# Tuning a minibinder against a Eubacteriales phage protein

Target, a phage protein from Eubacteriales: MGNKVTLIYENGEYSVSINDKLISVNKHMENAIERFTQVISDNEIIQGTSWETMMKELEDVKDSRLVIDSEYKTLTFENLKYFYSTGKVFNMESGKMQALIGGYHLFSFIVKMVEGGYITNYLDVLDFCKEILEEKVPYRTSETSLIVSDPGFNYGSAEYNFVSGKINKGATIEKASFDTFKEYVLNSIR

Starting binder, 65 residues: SSEEEIEEMIDDLEELIRYNVPPRDIKMIVRHYLKELDEEEREEFIERLKEVLRKYGVNFKLDLQ

The two are predicted to dock like this:
Amino acid sequence: MGNKVTLIYENGEYSVSINDKLISVNKHMENAIERFTQVISDNEIIQGTSWETMMKELEDVKDSRLVIDSEYKTLTFENLKYFYSTGKVFNMESGKMQALIGGYHLFSFIVKMVEGGYITNYLDVLDFCKEILEEKVPYRTSETSLIVSDPGFNYGSAEYNFVSGKINKGATIEKASFDTFKEYVLNSIR
Amino acid sequence: SSEEEIEEMIDDLEELIRYNVPPRDIKMIVRHYLKELDEEEREEFIERLKEVLRKYGVNFKLDLQ
Repeated sequence: MGNKVTLIYENGEYSVSINDKLISVNKHMENAIERFTQVISDNEIIQGTSWETMMKELEDVKDSRLVIDSEYKTLTFENLKYFYSTGKVFNMESGKMQALIGGYHLFSFIVKMVEGGYITNYLDVLDFCKEILEEKVPYRTSETSLIVSDPGFNYGSAEYNFVSGKINKGATIEKASFDTFKEYVLNSIR
Repeated sequence: SSEEEIEEMIDDLEELIRYNVPPRDIKMIVRHYLKELDEEEREEFIERLKEVLRKYGVNFKLDLQ
């Protein structure tokens, strides 16, 4: 993302803009300079994946419940609003904010799996990811699976494939529910 | 504690404001957060939110209905 950041003094006010969009107005020069400097510094904050990569992952999604705002880098899906800039999702029904930064494309994964009919209760998946992140246990997604990494697993990780309905424990692969996977993970990391 | 809950809400909003999330999204989140708070908590929350808005030079009007 190439950004034009502008600080203008006019008519007793200091204005800061990003790509010609006004973001703040200050009467005090010191505050305006702090804002200008902060905007430049923060544009280099790195999420776990680029916005361009996320857009490529979502390019084939046809579900009209997904609304993409490329100007502000937000994704809306039903009652969920994902803010790429902070890596957090806000649930507009419950009024709760949740961090997804450790989740490697978790929001795009959920949208795709719901569209495919492989996830129905996606809030349950989000709640689980929140719980293991609070335990400082990293997770990531593949095209079909949620993968959790921890030394407590025999091969360092455990995977639930939502398409096949199978748990991969490394040495064994077995058909099971997501509830069974959650229990396995929580018992193994504690 | 209510103080810990308000701090978390304000931290969420400050982060969004810092990264230039549109005022309409900030207002929407604020309305949801206010529903979780009693009258005394709302007064403290609003006071802290105004401090954040001043810090970042944000001049949109909060319609707190």

The site includes a hydrophobic patch formed by target F83, F90, M92 and M97, bordered by K81 and K88, and a helix bearing R35 and D42. The binder meets it mainly with its first two helices and the loop between them. All structures and binding effects here are computed predictions, not experimental measurements.

Each mutant is built on and compared with the template, the best design so far.

## 1. R18F/Y19F

In binder helix 1, R18 forms a salt bridge with target D42 and contacts R35 and Q38, while Y19 rests against target D42, I45 and S85. The mutant is predicted to bind far worse, with no reliable pose. It loses both a charge and a hydroxyl beside polar target residues, but the two effects cannot be separated.

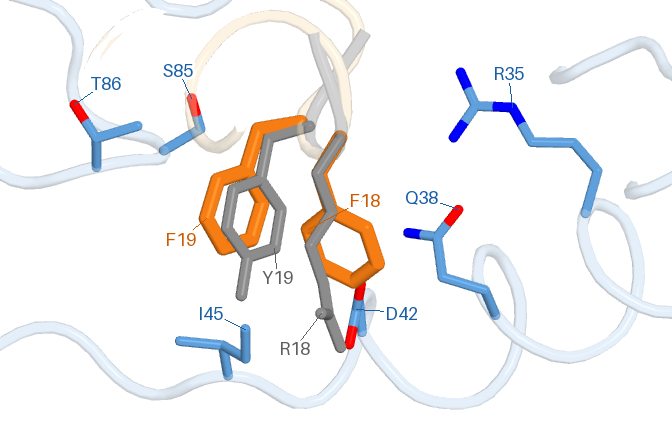
R18F/Y19F laid onto the template's pose near target R35, Q38, D42 and S85, with old side chains gray, new ones orange and target residues blue. In every panel, a dashed line is a polar contact in that particular model; only those that persist from model to model count as bonds in the text.

## 2. E36Q

Binder E36, in helix 2, only grazes target S94 and K96. The substitution is predicted to be beneficial and enters the template. Q36 hydrogen-bonds to target K96 and the backbone of G95. A likely reason is that an amide can donate a hydrogen bond to a backbone carbonyl, which a carboxylate cannot.

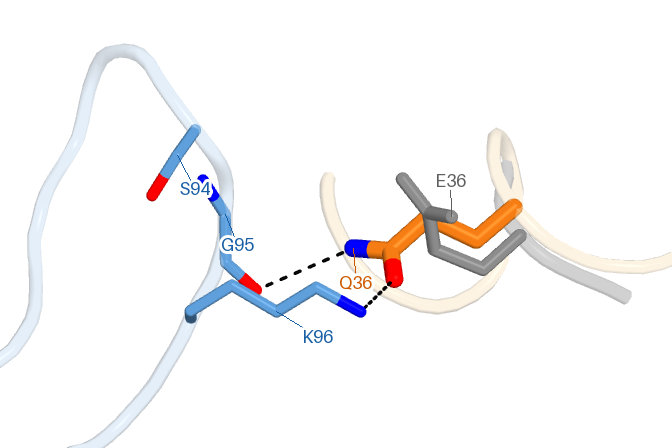
E36Q beside target S94, G95 and K96.

## 3. M28V

M28, in binder helix 2, lies against target F90 and M92. Valine is expected to reduce affinity sharply. It makes no lasting target contact, probably because it is too short to reach the patch.

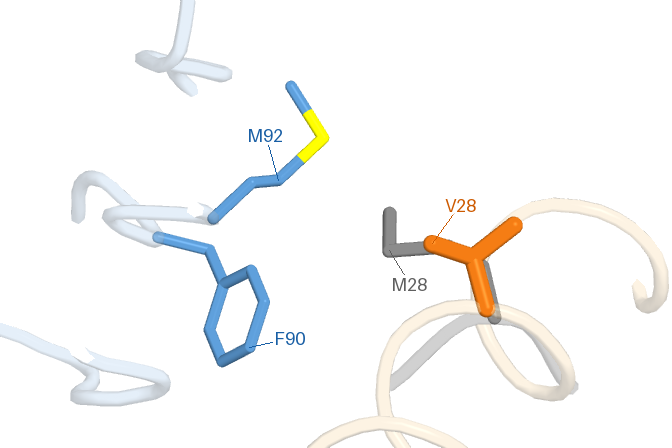
M28V with target F90 and M92.

## 4. Q36N

This substitution shortens binder Q36, the partner of target G95 and K96, by one methylene. The mutant comes out far behind in the prediction. N36 hydrogen-bonds to the backbone of target S94 and G95, but the bond to K96 is gone, as is a backbone bond between binder G57 and target V25. The shorter amide may pull the binder into a poorer position.

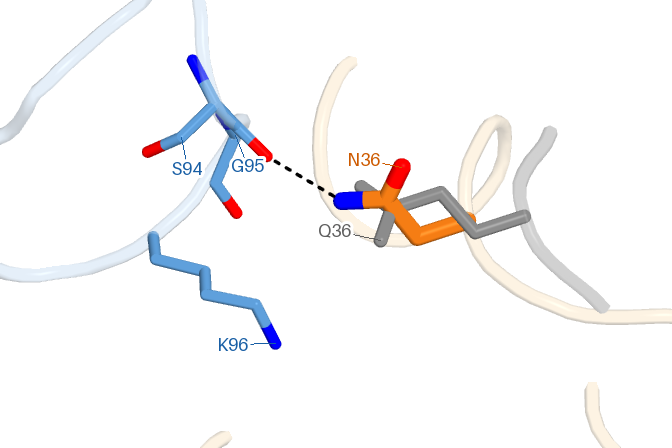
Q36N beside target S94, G95 and K96.

## 5. Y56D

Y56, in binder helix 3, leans on target R35. The change is predicted to be neutral, and the template stays. D56 merely brushes target K21, and binder R18 loses its salt bridge to target D42, while binder L16 and Y19 gain packing on target T86 and I18, respectively. This edge of the interface seems able to trade contacts.

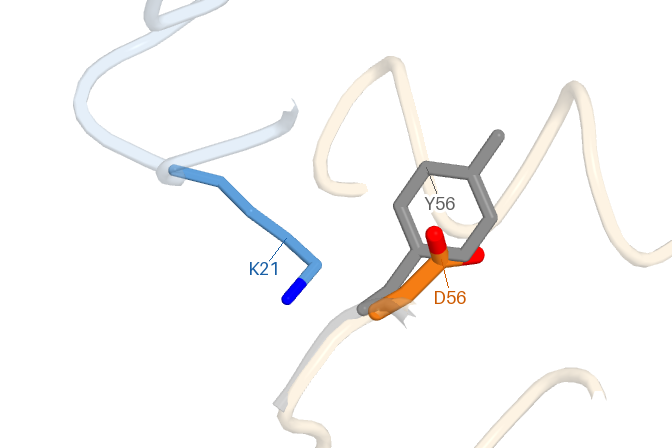
Y56D near target K21, with the old binder laid onto the new pose.

## 6. R24E

Binder R24, in helix 2, pairs with target D69 but also sits near the like charge of target K81. Reversing its charge leaves predicted binding about the same, so R24 remains. E24 has no persistent target contact. Losing an attraction and a repulsion together may roughly cancel out.

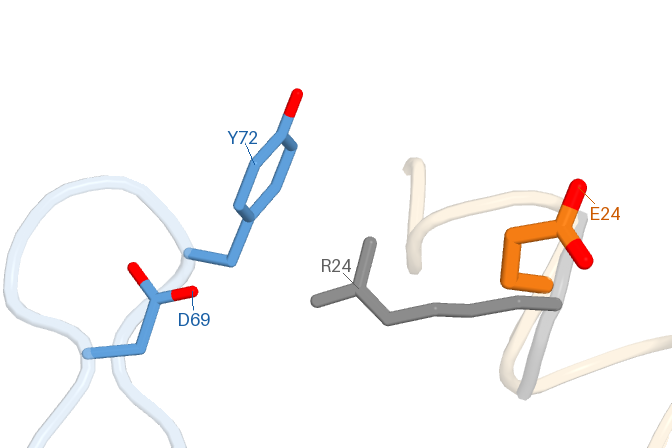
R24E with target D69 and Y72.

## 7. M28L

Leucine replaces the binder methionine that spans target F90 and M92. The mutant is predicted to bind worse. L28 keeps the contact with target M92 but misses F90. Together with the larger penalty for valine, this suggests that the position needs reach as well as hydrophobicity.

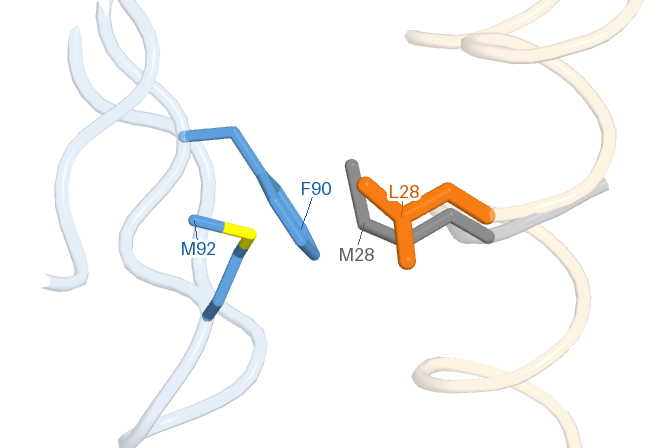
M28L with target F90 and M92.

## 8. E15K/R18K

In binder helix 1, E15 touches target T86 and forms a salt bridge with K88, while R18 contacts target R35, Q38 and D42. The pair is predicted to be deleterious. K15 now sits near the like charge of target K88, K18 hardly reaches target Q38, and binder I17, Y56 and G57 lose contacts. Repulsion is a plausible cause, though neither substitution is tested alone.

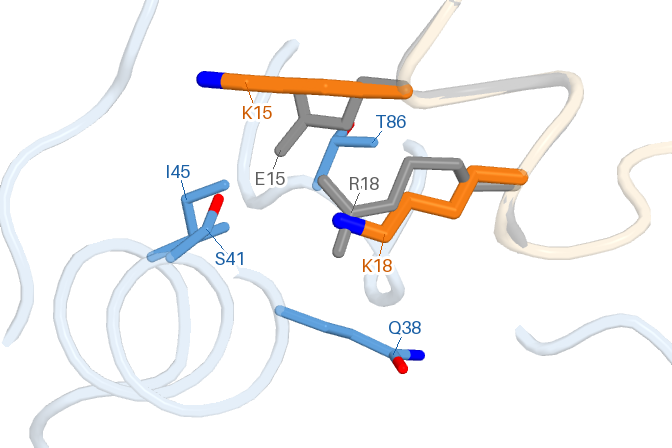
E15K/R18K near target Q38, S41, I45 and T86, with the old binder laid onto the new pose.

## 9. R18N

Here binder R18, with its salt bridge to target D42, is changed by itself. The prediction puts the mutant level with the template, which is retained. N18 finds no stable partner, and the contacts of binder I17, Y56 and G57 with target R35 and V25 disappear. All of these seem dispensable, which points toward K15 as the likelier problem in the previous mutant.

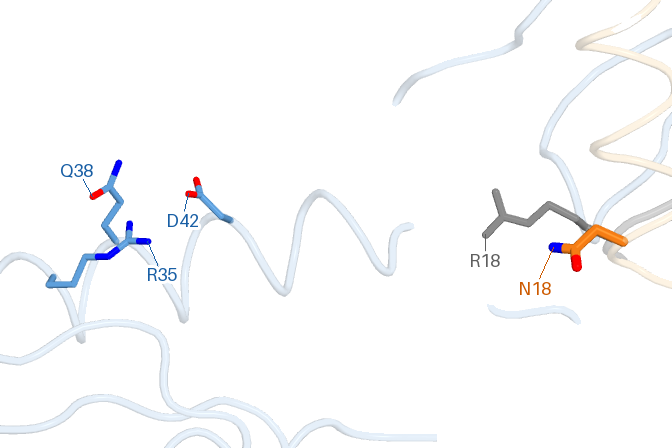
R18N with target R35, Q38 and D42.

## 10. L16G/Y19L

In binder helix 1, L16 sits against target F83, and Y19 against target D42, S85 and T86. This mutant is expected to reduce affinity greatly and has no dependable pose. Glycine removes a hydrophobic side chain and tends to weaken helices, while leucine removes an aromatic ring and its hydroxyl. Either change could be responsible.

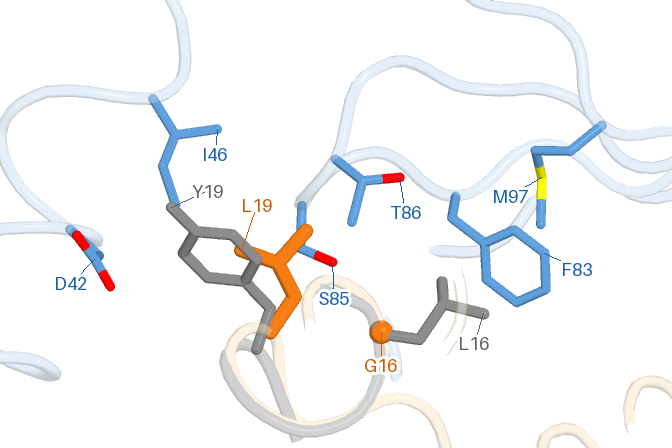
L16G/Y19L laid onto the template's pose near target D42, F83, S85 and T86.

## 11. D25N

Binder D25, in helix 2, lies against target K81 and F83 and forms a salt bridge with K81. The substitution is predicted to be strongly deleterious, leaving the pose uncertain. Asparagine is nearly the same size as aspartate, so the negative charge is probably what matters.

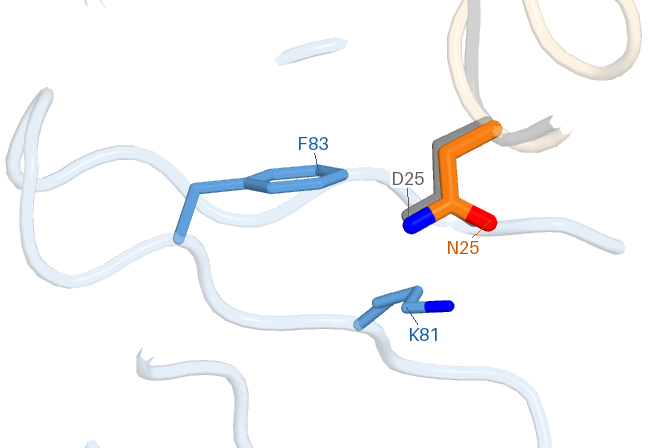
D25N laid onto the template's pose beside target K81 and F83.

## 12. H32Y

H32, in binder helix 2, contacts target F90, M92 and G95 and hydrogen-bonds to the M92 backbone. Tyrosine comes out behind in the prediction. It touches the same residues but lacks the hydrogen bond, and binder G57 loses its bond to target V25. Histidine probably suits this spot because its compact ring supplies both packing and a well-placed nitrogen.

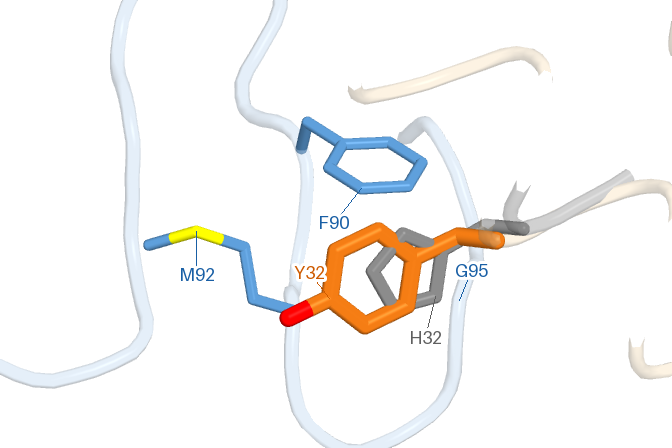
H32Y with target F90, M92 and G95.

## 13. I29F

Binder I29, in helix 2, nestles against target F83 and F90. The mutant is predicted to bind much worse, and no convincing pose emerges. Phenylalanine is also hydrophobic, but its rigid ring may be too bulky for the space.

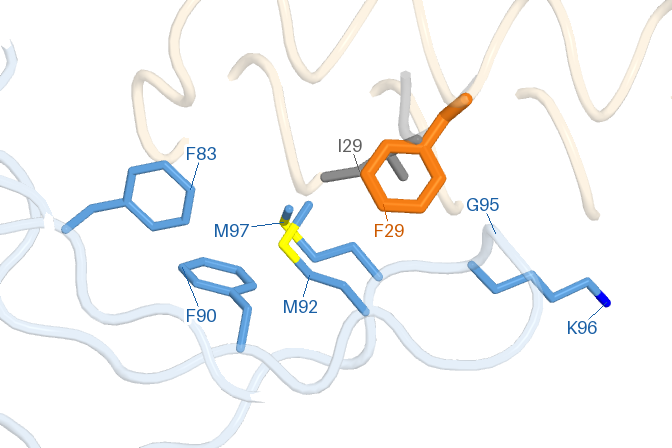
I29F laid onto the template's pose near target F83, F90, M92 and M97.

## 14. L16N

Binder L16, which touches target F83, now becomes a polar residue of similar size. The mutant falls far behind in the prediction and cannot be placed reliably. An amide is probably a poor partner for this aromatic surface. The result also suggests that losing L16 could be enough to explain the outcome of L16G/Y19L.

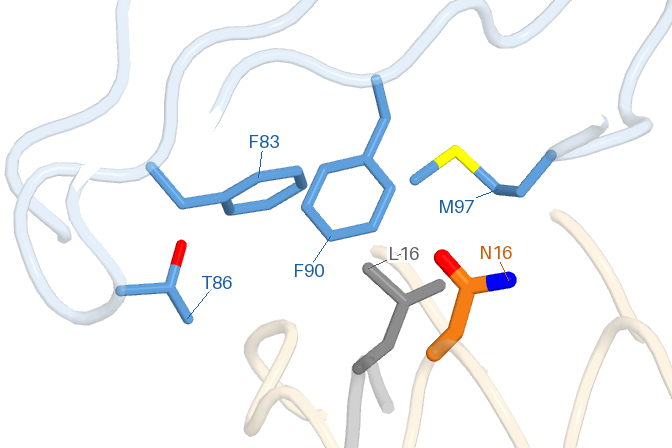
L16N laid onto the template's pose near target F83, T86, F90 and M97.

## 15. P22A

P22, in the loop between binder helices 1 and 2, rests on target Y72. Alanine is expected to enhance affinity and joins Q36 in the template. A22 still touches target Y72, and binder N59 gains a contact with target L22. The local contacts do not explain the gain, though a less constrained loop may settle more easily.

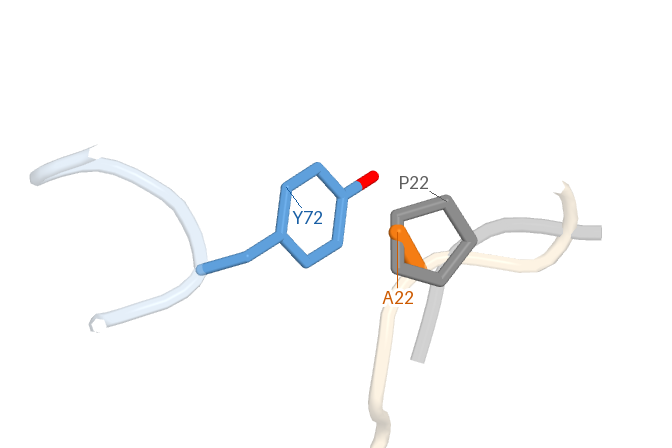
P22A beside target Y72.

## 16. E15D/G57K

Binder E15 contacts target T86 and pairs with K88, while G57, in the loop after helix 3, makes a backbone hydrogen bond with target V25. The mutant is predicted to bind better, and both substitutions are kept. D15 preserves the salt bridge, whereas K57 only skims target K21. Binder R18 moves away from target Q38 to lie against I18 and I23. This repacking may help, but neither substitution can be credited alone.

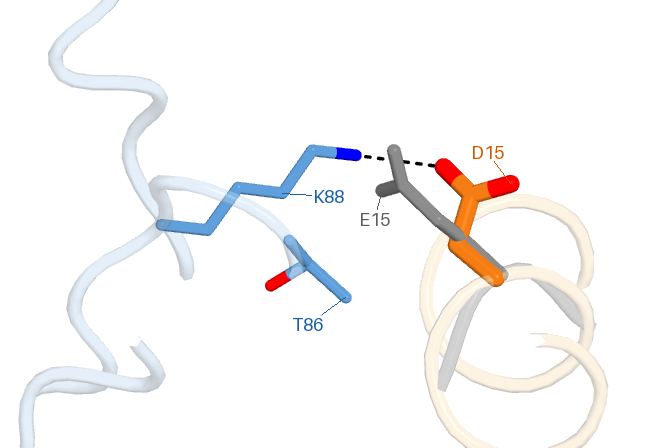
E15D near target T86 and K88, with the old binder laid onto the new pose.

## The resulting design

The best design carries E15D/P22A/E36Q/G57K. It has a confidently modelled interface and is predicted to bind far better than the starting binder.

Final sequence: SSEEEIEEMIDDLEDLIRYNVAPRDIKMIVRHYLKQLDEEEREEFIERLKEVLRKYKVNFKLDLQ

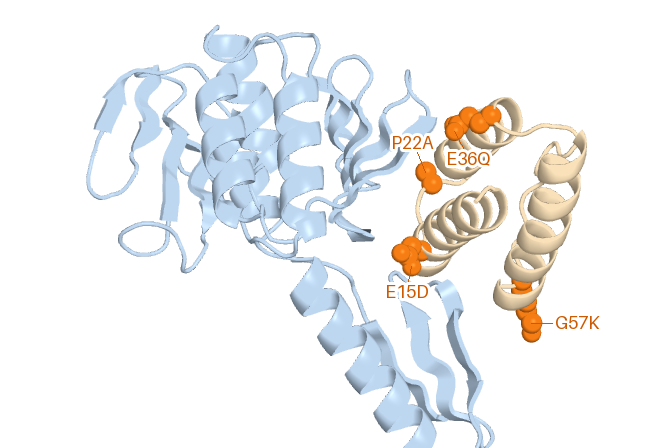
The final complex, with the target pale blue, the binder pale orange and the side chains that differ from the start as orange spheres.

## What this target wants

The predictions favor closely fitted hydrophobic side chains over target F83, F90 and M92: leucine at binder position 16, a long methionine at 28 and isoleucine at 29. Around that core, they favor binder H32 and Q36, which hydrogen-bond to the target backbone at M92 and G95. They also favor acids facing the target's lysines, with binder D25 opposite K81 and, less certainly, aspartate or glutamate at 15 opposite K88.

Alanine is preferred to proline at binder position 22. Binder Y19 makes extensive contacts and is prudent to keep, although it is never changed alone. Binder positions 18, 24 and 56 each tolerate a very different residue.

The changes to avoid in the binder, according to the predictions, are a polar residue at 16, shorter side chains at 28 or 36, larger rings at 29 or 32, loss of the charge at 25 and probably a positive charge at 15.